# Mutating an antibody Fv against a Paenibacillus lipoprotein

The target was the small peptidoglycan-associated lipoprotein from Paenibacillus.

Target sequence: MKKTKFLLILLFFLLTAGCTGSSKDEKIESLYSKSDDTYMIHLFYEYKTQLDEELLSYMNSSDELLKIINGIQVYDVDRKDNQSKIKSLDIDNFPTILVTNNKDIKLTTHDIEEVKLFFDNIVN

Starting Fv, with heavy (HC) and light (LC) chains each numbered sequentially: VH: QVQLQESGPGLVKPSQTLSLTCSFSGFSLSDEGSVVGWIRQPSGKGLEWLAHIRYLARKKYNPSLKSRLTISKDTSKNQVSLKITSVTAADTAVYFCAHDDYYEPDRNYWGQGTLVTVSS VL: DIQMTQSTSSLSASVGDRVTITCRASQSIGKYLNWYQQKPGKAVKLLIYYASNLQSGVPSRFSGSGSGTDYTLTISSLQQEDFATYFCQQDLSPPLTFGQGTKLEIK

The predicted pose of the binder on its target:
């Protein structure tokens, strides 16, 4: 009886501390790259886009970019599975491109040329 | 199989609101990727895209008519509606509804069209 | 908005002819280009999607090509049932605009 109540109280505190400590941040952290000095690109779009192919072409244009960009993830905003991310990121204008490293969001933009400028400043 | 059928008033007087309904079968707007749009064609002229509505009710309108257009859906009835306010003779056309699938671009189907004439 | 231009409004041809219909976009649309066939009293029919993909049930004499801004629909050996009006359409960005149409008529 007392052992069960104590364990339940302890689990409650551990769960709430783990769950409430920047819980919105768990969805954002899922966008982060896996290792230091590497990046992920995240493209959110409403209908159709050529930006995914343009980003891929840019990424493949040099070996230096391929070493630091882990990938490009694309998100159709008309999919149920993407709604929690869109809400957590507070994105309301599309297309939107995010560049993340392993710690935070380094760039939020609607313009692929800003993405290219960001990476050109890193690799050049 | 996929079928779409337009229904409309046939004749509308200038300045009134034109209301159109697309009834369909063989797909649902509860299906992710589903799109229903409206296209019109004046007699002897080209095709003009008007609007579409998607699975999560996201809407796009032709900017040249945007202030006059309203698209809506009733997923339980398999229907999509279009309203055009303040009609003129320039709105006389055959009106088509069409289904697309965003993830299966070869899934494209049109209704037979319904003629709407704007006349006094 | 992206404007689509079919410079030829009408084309006369005979059964067995090779026919080419052209379409140009006012800006790059990549491969987001569809071709449709329209006959009076019939539903509009998709022929080609994504610039070059033949729709199921469409005869192999139809083909599409192009990328960027310039596109063609080719009928390699014209048949009696191919006399119709042909429209290109970009489906990249709303408004989803159409070319003016090319009416293919019996010579």
């Amino acid at each position: 009886m007392k052992k069960t109540k104590f364990l339940l109280i302890l689990l409650f505190f551990l769960l709430t501390a783990g769950c409430t400590g920047s819980s919105k941040d768990e969805k954002i952290e899922s966008l982060y790259s896996k290792s230091d000095d590497t990046y992920m690109i995240h493209l959110f779009y409403e209908y159709k886009t050529q930006l995914d192919e343009e980003l891929l072409s840019y990424m493949n244009s040099s070996d230096e970019l391929l070493k630091i960009i882990n990938g490009i993830q694309v998100y159709d905003v008309d999919r149920k599975d993407n709604q929690s991310k869109i809400k957590s990121l507070d994105i309301d204008n599309f297309p939107t491109i995010l560049v993340t490293n392993n710690k935070d969001i380094k760039l939020t933009t609607h313009d692929i040329e800003e993405v290219k400028l960001f990476f050109d400043n890193i690799v050049n | 199989q996929v079928q779409l059928q337009e229904s409309g008033p046939g004749l509308v007087k200038p300045s009134q609101t034109l209301s159109l309904t697309c009834s369909f079968s063989g797909f649902s707007l509860s299906d992710e990727g589903s799109v229903v749009g409206w296209i019109r064609q004046p007699s002897g002229k080209g095709l003009e895209w008007l609007a579409h509505i998607r699975y999560l009710a996201r809407k796009k309108y032709n900017p040249s008519l945007k202030s006059r257009l309203t698209i809506s859906k009733d997923t339980s009835k398999n229907q999509v509606s279009l309203k055009i306010t303040s009609v003129t003779a320039a709105d006389t056309a055959v009106y088509f509804c069409a289904h697309d699938d965003y993830y299966e671009p070869d899934r494209n189907y049109w209704g037979q069209g319904t003629l709407v004439t704007v006349s006094s | 908005d992206i404007q689509m231009t079919q410079s030829t409004s009408s084309l006369s041809a005979s059964v067995g002819d090779r026919v080419t219909i052209t379409c140009r976009a006012s800006q790059s649309i990549g491969k987001y280009l569809n071709w449709y066939q329209q006959k009076p009293g019939k539903a509009v029919k998709l022929l080609i999607y994504y610039a070059s993909n033949l729709q199921s049930g469409v005869p192999s004499r139809f083909s599409g090509s192009g990328s960027g801004t310039d596109y063609t629909l080719t009928i390699s050996s014209l048949q009696q049932e191919d006399f119709a009006t042909y429209f290109c359409q970009q489906d990249l960005s709303p408004p989803l605009t159409f070319g003016q149409g090319t009416k293919l008529e019996i010579k």

Every structure and binding outcome here was predicted by computation rather than measured.

## Step 1: LC leucine 92 to aspartate

The prediction for LC leucine 92 to aspartate was a neutral change. The leucine had rested against target Lys48, Thr49 and Gln50. The variant docked differently, with the aspartate forming a salt bridge to target Arg79 and a backbone hydrogen bond to Lys80. With no advantage in this arrangement, the starting design remained the reference, meaning the best design so far and the basis for the next mutation.

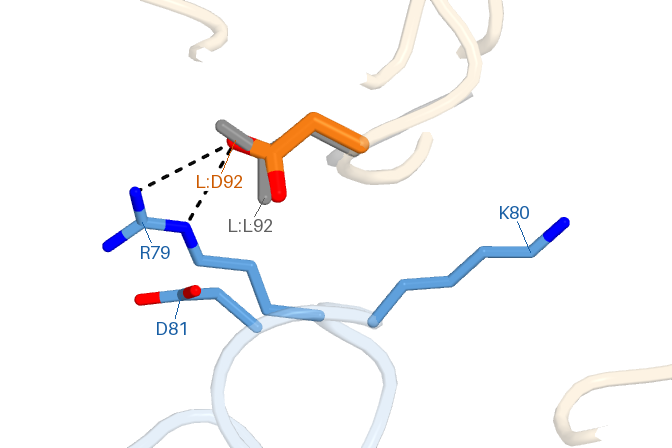
LC leucine 92 to aspartate, with the old binder laid onto the new pose, the old side chain gray, the new one orange, and target Arg79, Lys80 and Asp81 blue. Throughout, dashed lines are the polar contacts of just the one model drawn; the text counts only contacts that most of the models share.

## Step 2: HC histidine 52 to leucine

With HC histidine 52 changed to leucine, the modelled grip neither tightened nor loosened. The histidine ring had leaned on target Tyr47, whereas the leucine found no lasting partner. Because the Fv also bound in a different pose, the tie said little about the value of that ring contact. The reference kept histidine.

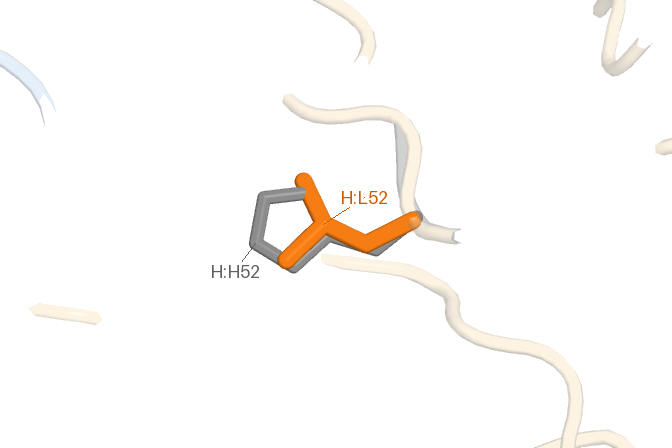
HC histidine 52 to leucine, with the old binder overlaid on the new pose.

## Step 3: HC arginine 54 to histidine

Judged against the reference, HC arginine 54 to histidine left the predicted hold about the same. The arginine had formed salt bridges with target Asp76 and Asp78 and lain against Tyr47. The histidine made no stable contact, and the Fv sat differently, which may have offset the lost charge pairs. The mutation was set aside.

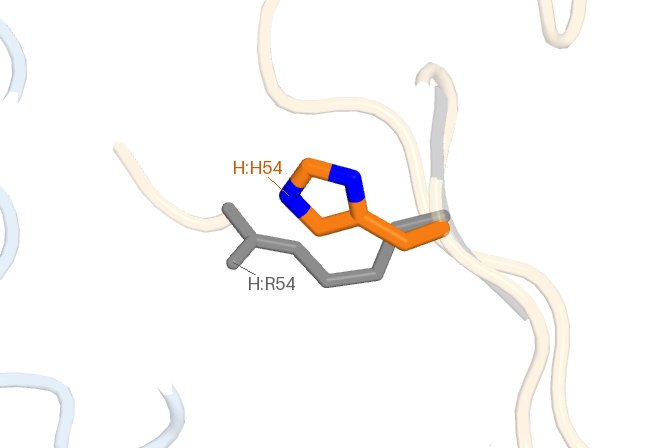
HC arginine 54 to histidine, with the old binder overlaid on the new pose.

## Step 4: HC aspartate 100 to glutamate

Introducing HC aspartate 100 to glutamate raised the predicted affinity. This CDR-H3 aspartate had made no consistent contact, but the glutamate packed against target Tyr47, hydrogen-bonded to it and formed a salt bridge with Lys48. HC Glu32 also gained packing against target Arg79. Both acids carry the same charge, so the extra methylene probably supplied the reach needed to use it. This variant became the reference.

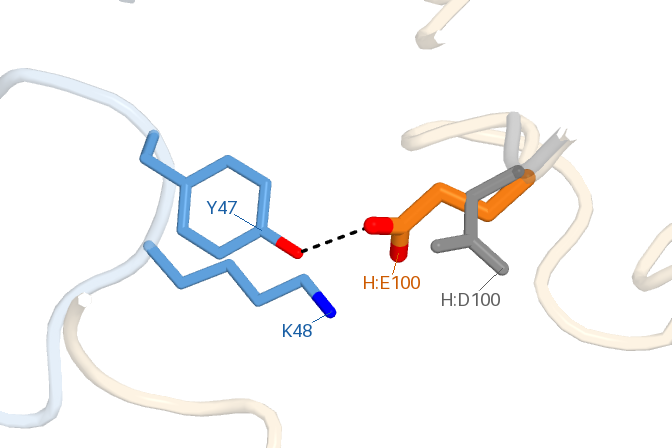
HC aspartate 100 to glutamate, beside target Tyr47 and Lys48.

## Step 5: LC tyrosine 32 to arginine

LC tyrosine 32 to arginine greatly weakened predicted binding. The CDR-L1 tyrosine had lain against target Lys48, and an aromatic face suits the hydrocarbon stem of a lysine. Arginine would remove that ring and bring like charges together, although the variant could not be placed reliably enough to check this. Tyrosine stayed.

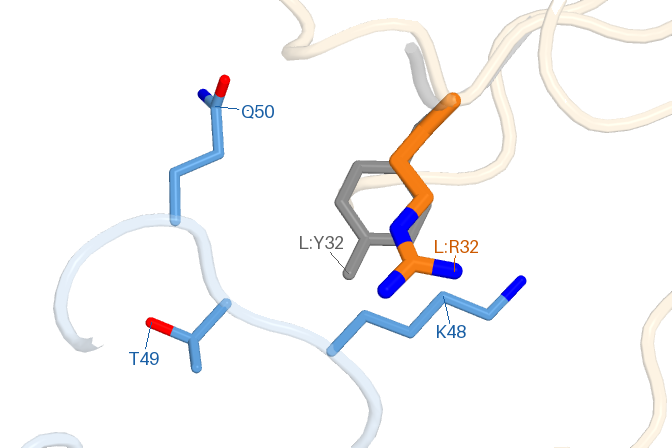
LC tyrosine 32 to arginine, overlaid on the earlier pose near target Lys48, Thr49 and Gln50.

## Step 6: LC proline 94 to isoleucine

The LC proline 94 to isoleucine variant was predicted to lose affinity. Both residues touched target Tyr47, so the contacts did not explain the loss. Proline restricts the backbone and may have held CDR-L3 in a useful shape. It was retained.

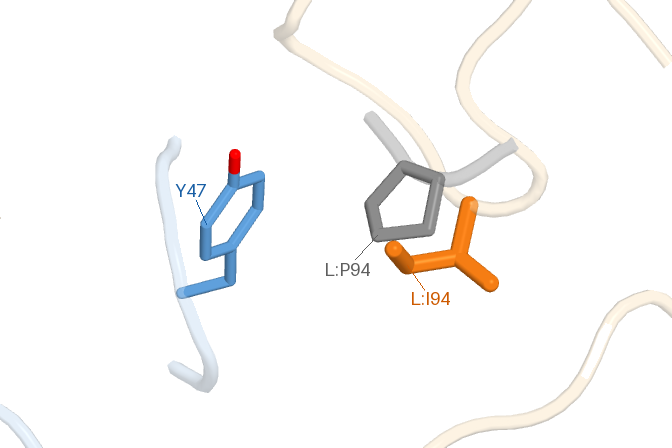
LC proline 94 to isoleucine, beside target Tyr47.

## Step 7: LC serine 28 to glycine

The computed verdict on LC serine 28 to glycine was neutral. The serine had hydrogen-bonded to target Gln50 through its backbone, while the glycine only grazed that residue. The bond therefore seemed to contribute little, and the reference was unchanged.

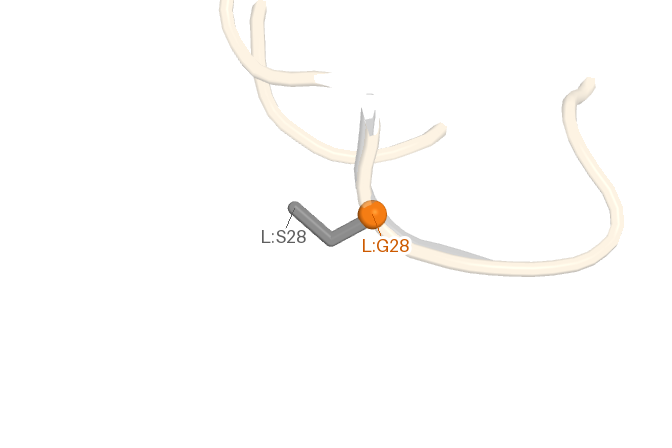
LC serine 28 to glycine, with the old binder overlaid on the new pose.

## Step 8: HC tyrosine 103 to tryptophan

The modelled grip of the HC tyrosine 103 to tryptophan variant loosened sharply. The tyrosine had done two jobs in CDR-H3, hydrogen-bonding to target Asp76 and resting against Arg79. Tryptophan is bulkier and lacks the hydroxyl, so it plausibly fitted neither role, but no dependable pose emerged to show this. The mutation was dropped.

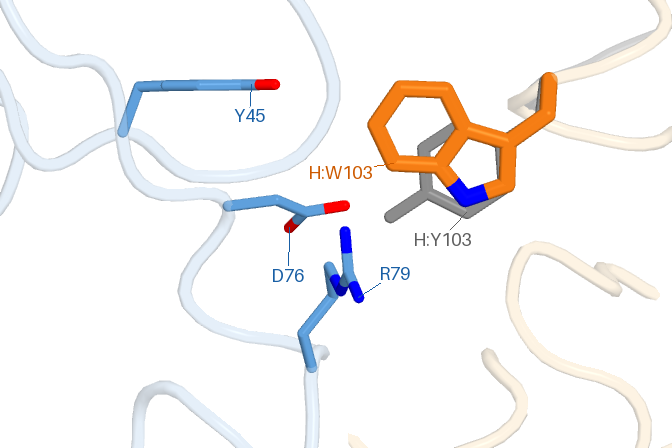
HC tyrosine 103 to tryptophan, overlaid on the earlier pose near target Tyr45, Asp76 and Arg79.

## Step 9: HC arginine 54 to tyrosine

Compared with the reference, HC arginine 54 to tyrosine gave a looser predicted hold. Salt bridges to target Asp76 and Asp78 gave way to a glancing contact with Asp78, and the pose shifted. HC Arg58 gained packing against target Glu46 but lost its hydrogen bond to the Val77 backbone. HC Glu100 lost its salt bridge to target Lys48, and HC Glu32 its packing against target Arg79. The large neutral ring apparently unsettled contacts well beyond its own, and arginine stayed.

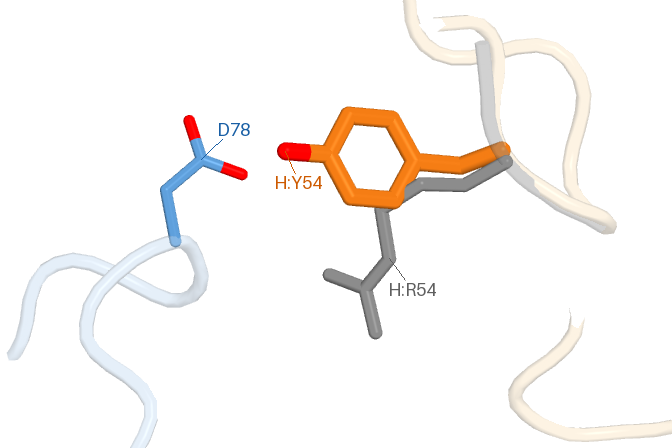
HC arginine 54 to tyrosine near target Asp78, with the old binder overlaid on the new pose.

## Step 10: HC tyrosine 102 to glutamine

Introducing HC tyrosine 102 to glutamine increased the computed affinity. In the reference, the tyrosine had packed against target Tyr47 and Lys48. The glutamine still touched target Tyr47, hydrogen-bonded to its backbone, and also packed against and hydrogen-bonded to Asp78. A flexible amide can both donate and accept hydrogen bonds, which probably helped it link these two target loops. This variant, which also carried HC Glu100, became the reference.

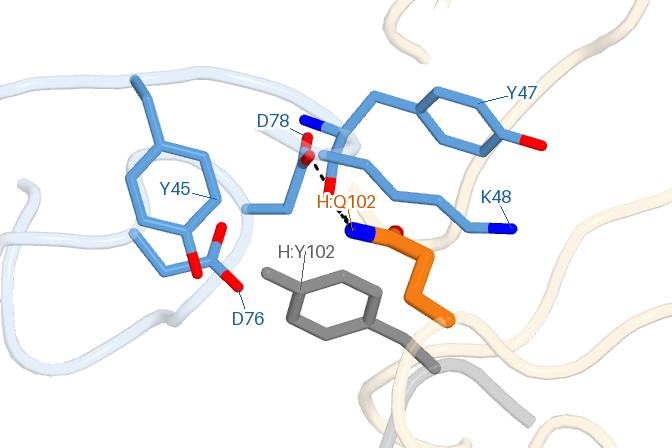
HC tyrosine 102 to glutamine, among target Tyr45, Tyr47, Lys48, Asp76 and Asp78.

## Step 11: HC arginine 58 to isoleucine

HC arginine 58 to isoleucine had no clear effect on predicted binding. The arginine had touched target Val77 and formed a salt bridge with Asp78, while the isoleucine simply packed against both. Elsewhere, HC Leu56 gained contact with target Arg79, and LC Tyr32 a hydrogen bond to the target Thr49 backbone. These gains may have balanced the lost charge pair. The reference kept arginine.

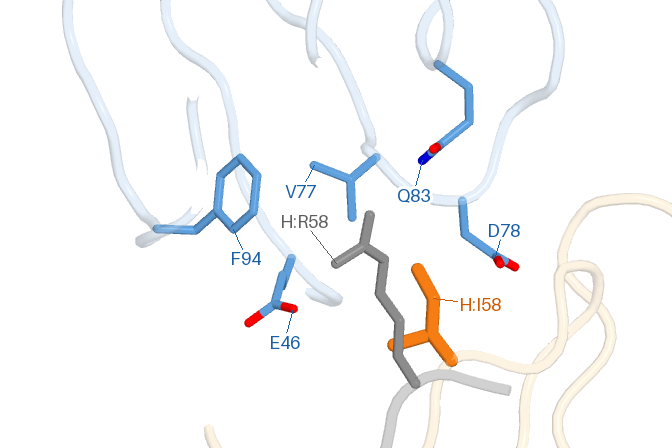
HC arginine 58 to isoleucine, near target Glu46, Val77, Asp78 and Gln83.

## Step 12: HC glutamate 100 to valine

The HC glutamate 100 to valine variant was predicted to lose much of its affinity. The glutamate's hydrogen bond to target Tyr47 and salt bridge to Lys48 vanished, and the Fv adopted another pose in which valine had no steady partner. Together with step 4, this suggested that the position needed both length and a polar, probably acidic, tip. Glutamate stayed.

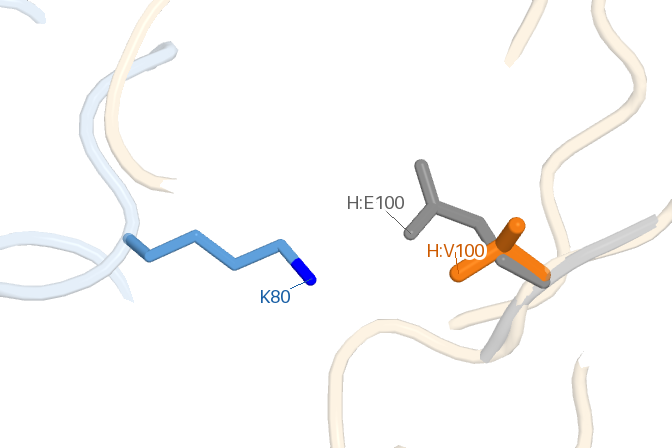
HC glutamate 100 to valine near target Lys80, with the old binder overlaid on the new pose.

## Step 13: LC tyrosine 32 to serine

LC tyrosine 32 to serine was a large predicted setback. The ring had covered target Lys48 and Gln50, but the small serine held neither, and the pose shifted. Some contacts appeared, including a hydrogen bond from HC Tyr55 to target Asp76, while others disappeared, including that of HC Leu56 with target Gln83. Since arginine had also fared poorly here, the ring's packing probably mattered in itself, beyond any charge repulsion. Tyrosine was kept.

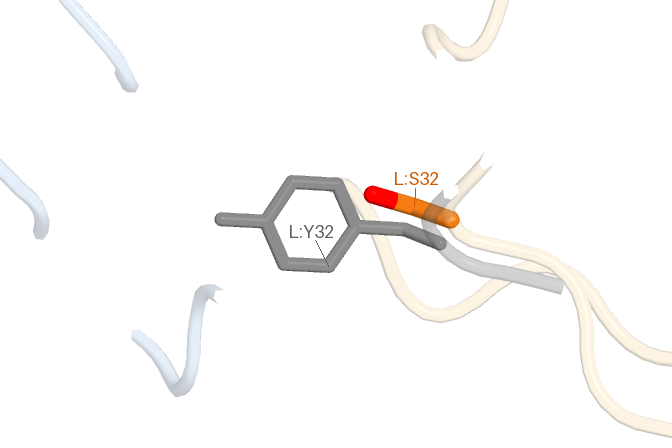
LC tyrosine 32 to serine, with the old binder overlaid on the new pose.

## Step 14: HC arginine 54 to glycine

With HC arginine 54 changed to glycine, the modelled grip loosened greatly. In this reference, the arginine had formed salt bridges with target Glu46 and Asp78 and lain against Tyr47. Glycine kept none of these contacts, and the Fv docked differently. Losing the side chain may also have made CDR-H2 too flexible. The reference stood.

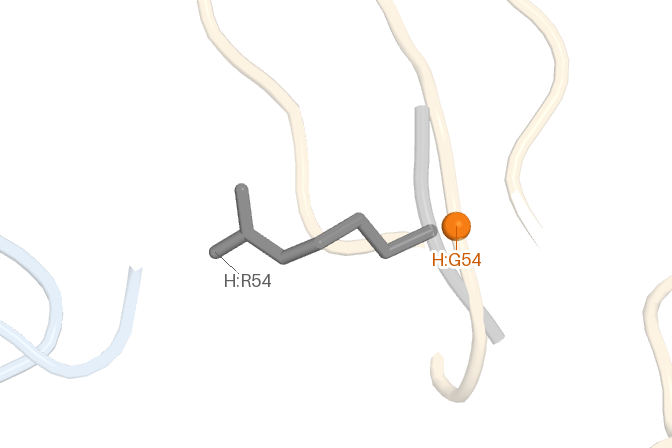
HC arginine 54 to glycine, with the old binder overlaid on the new pose.

## Step 15: HC arginine 54 to histidine

Judged against the current reference, HC arginine 54 to histidine gave a firmer predicted hold. The histidine gave up the salt bridges to target Glu46 and Asp78, instead hydrogen-bonding to Asp78 while packing against it. HC Tyr55 gained a hydrogen bond to the target Asp78 backbone, and HC Glu32 gained contact with target Lys80, so the compact ring perhaps let nearby residues settle closer.

The same mutation had been neutral in step 3, before HC Glu100 and Gln102 were present. They may have anchored a pose in which histidine was useful, though their separate roles were not tested. The mutation was kept.

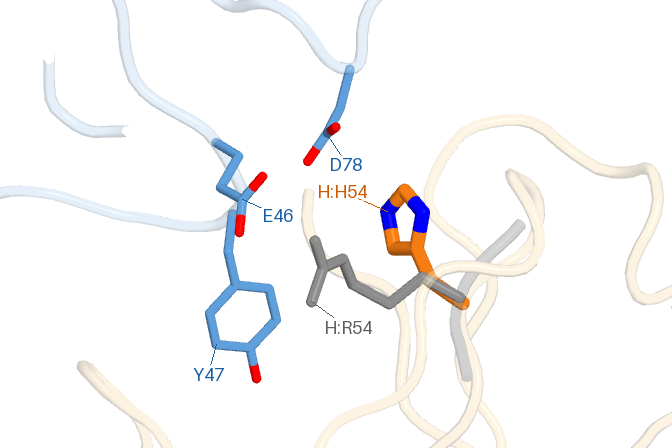
HC arginine 54 to histidine, beside target Glu46, Tyr47 and Asp78.

## The final design and what the target favored

The best design combined HC aspartate 100 to glutamate, tyrosine 102 to glutamine and arginine 54 to histidine. It was predicted to bind far better than the start, with a confidently modelled interface.

Final sequence: VH: QVQLQESGPGLVKPSQTLSLTCSFSGFSLSDEGSVVGWIRQPSGKGLEWLAHIHYLARKKYNPSLKSRLTISKDTSKNQVSLKITSVTAADTAVYFCAHEDQYEPDRNYWGQGTLVTVSS VL: DIQMTQSTSSLSASVGDRVTITCRASQSIGKYLNWYQQKPGKAVKLLIYYASNLQSGVPSRFSGSGSGTDYTLTISSLQQEDFATYFCQQDLSPPLTFGQGTKLEIK

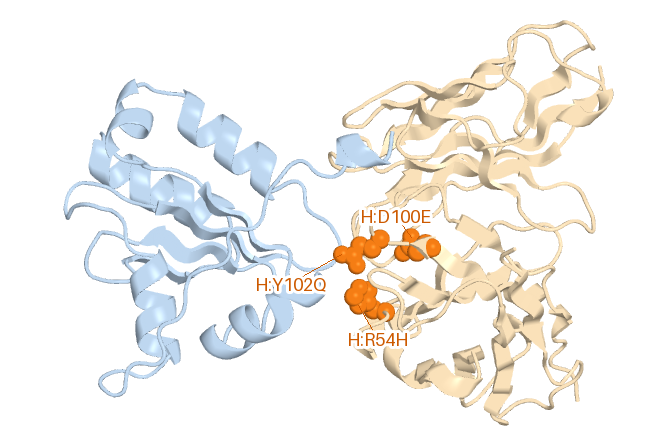
The final complex, with the target pale blue, the binder pale orange and the side chains that differ from the start as orange spheres.

The predictions favored a binder that held two target stretches together, Glu46 to Gln50 and Asp76 to Lys80. On the first, they preferred a long acidic side chain at HC 100 to reach target Tyr47, proline at LC 94 against the same residue, and tyrosine at LC 32 over target Lys48 and Gln50. On the second, they preferred tyrosine at HC 103 for target Asp76 and Arg79. Glutamine at HC 102 linked the stretches, and with both CDR-H3 mutations present, histidine at HC 54 suited target Asp78.

Salt bridges from HC Glu32, HC Lys60 and LC Asp91 to target Arg79, Glu46 and Lys48, respectively, also supported the model, but were never tested by mutation. HC 52, HC 58, LC 28 and LC 92 each tolerated the one substitution tried, although those at HC 52 and LC 92 changed the pose.

The predictions disfavored short side chains at HC 100, loss of the ring at LC 32, tryptophan at HC 103, isoleucine at LC 94, and glycine or tyrosine at HC 54. Overall, they favored polar side chains of suitable length around target Tyr47 and Asp78, flanked by the binder's tyrosines at LC 32 and HC 103.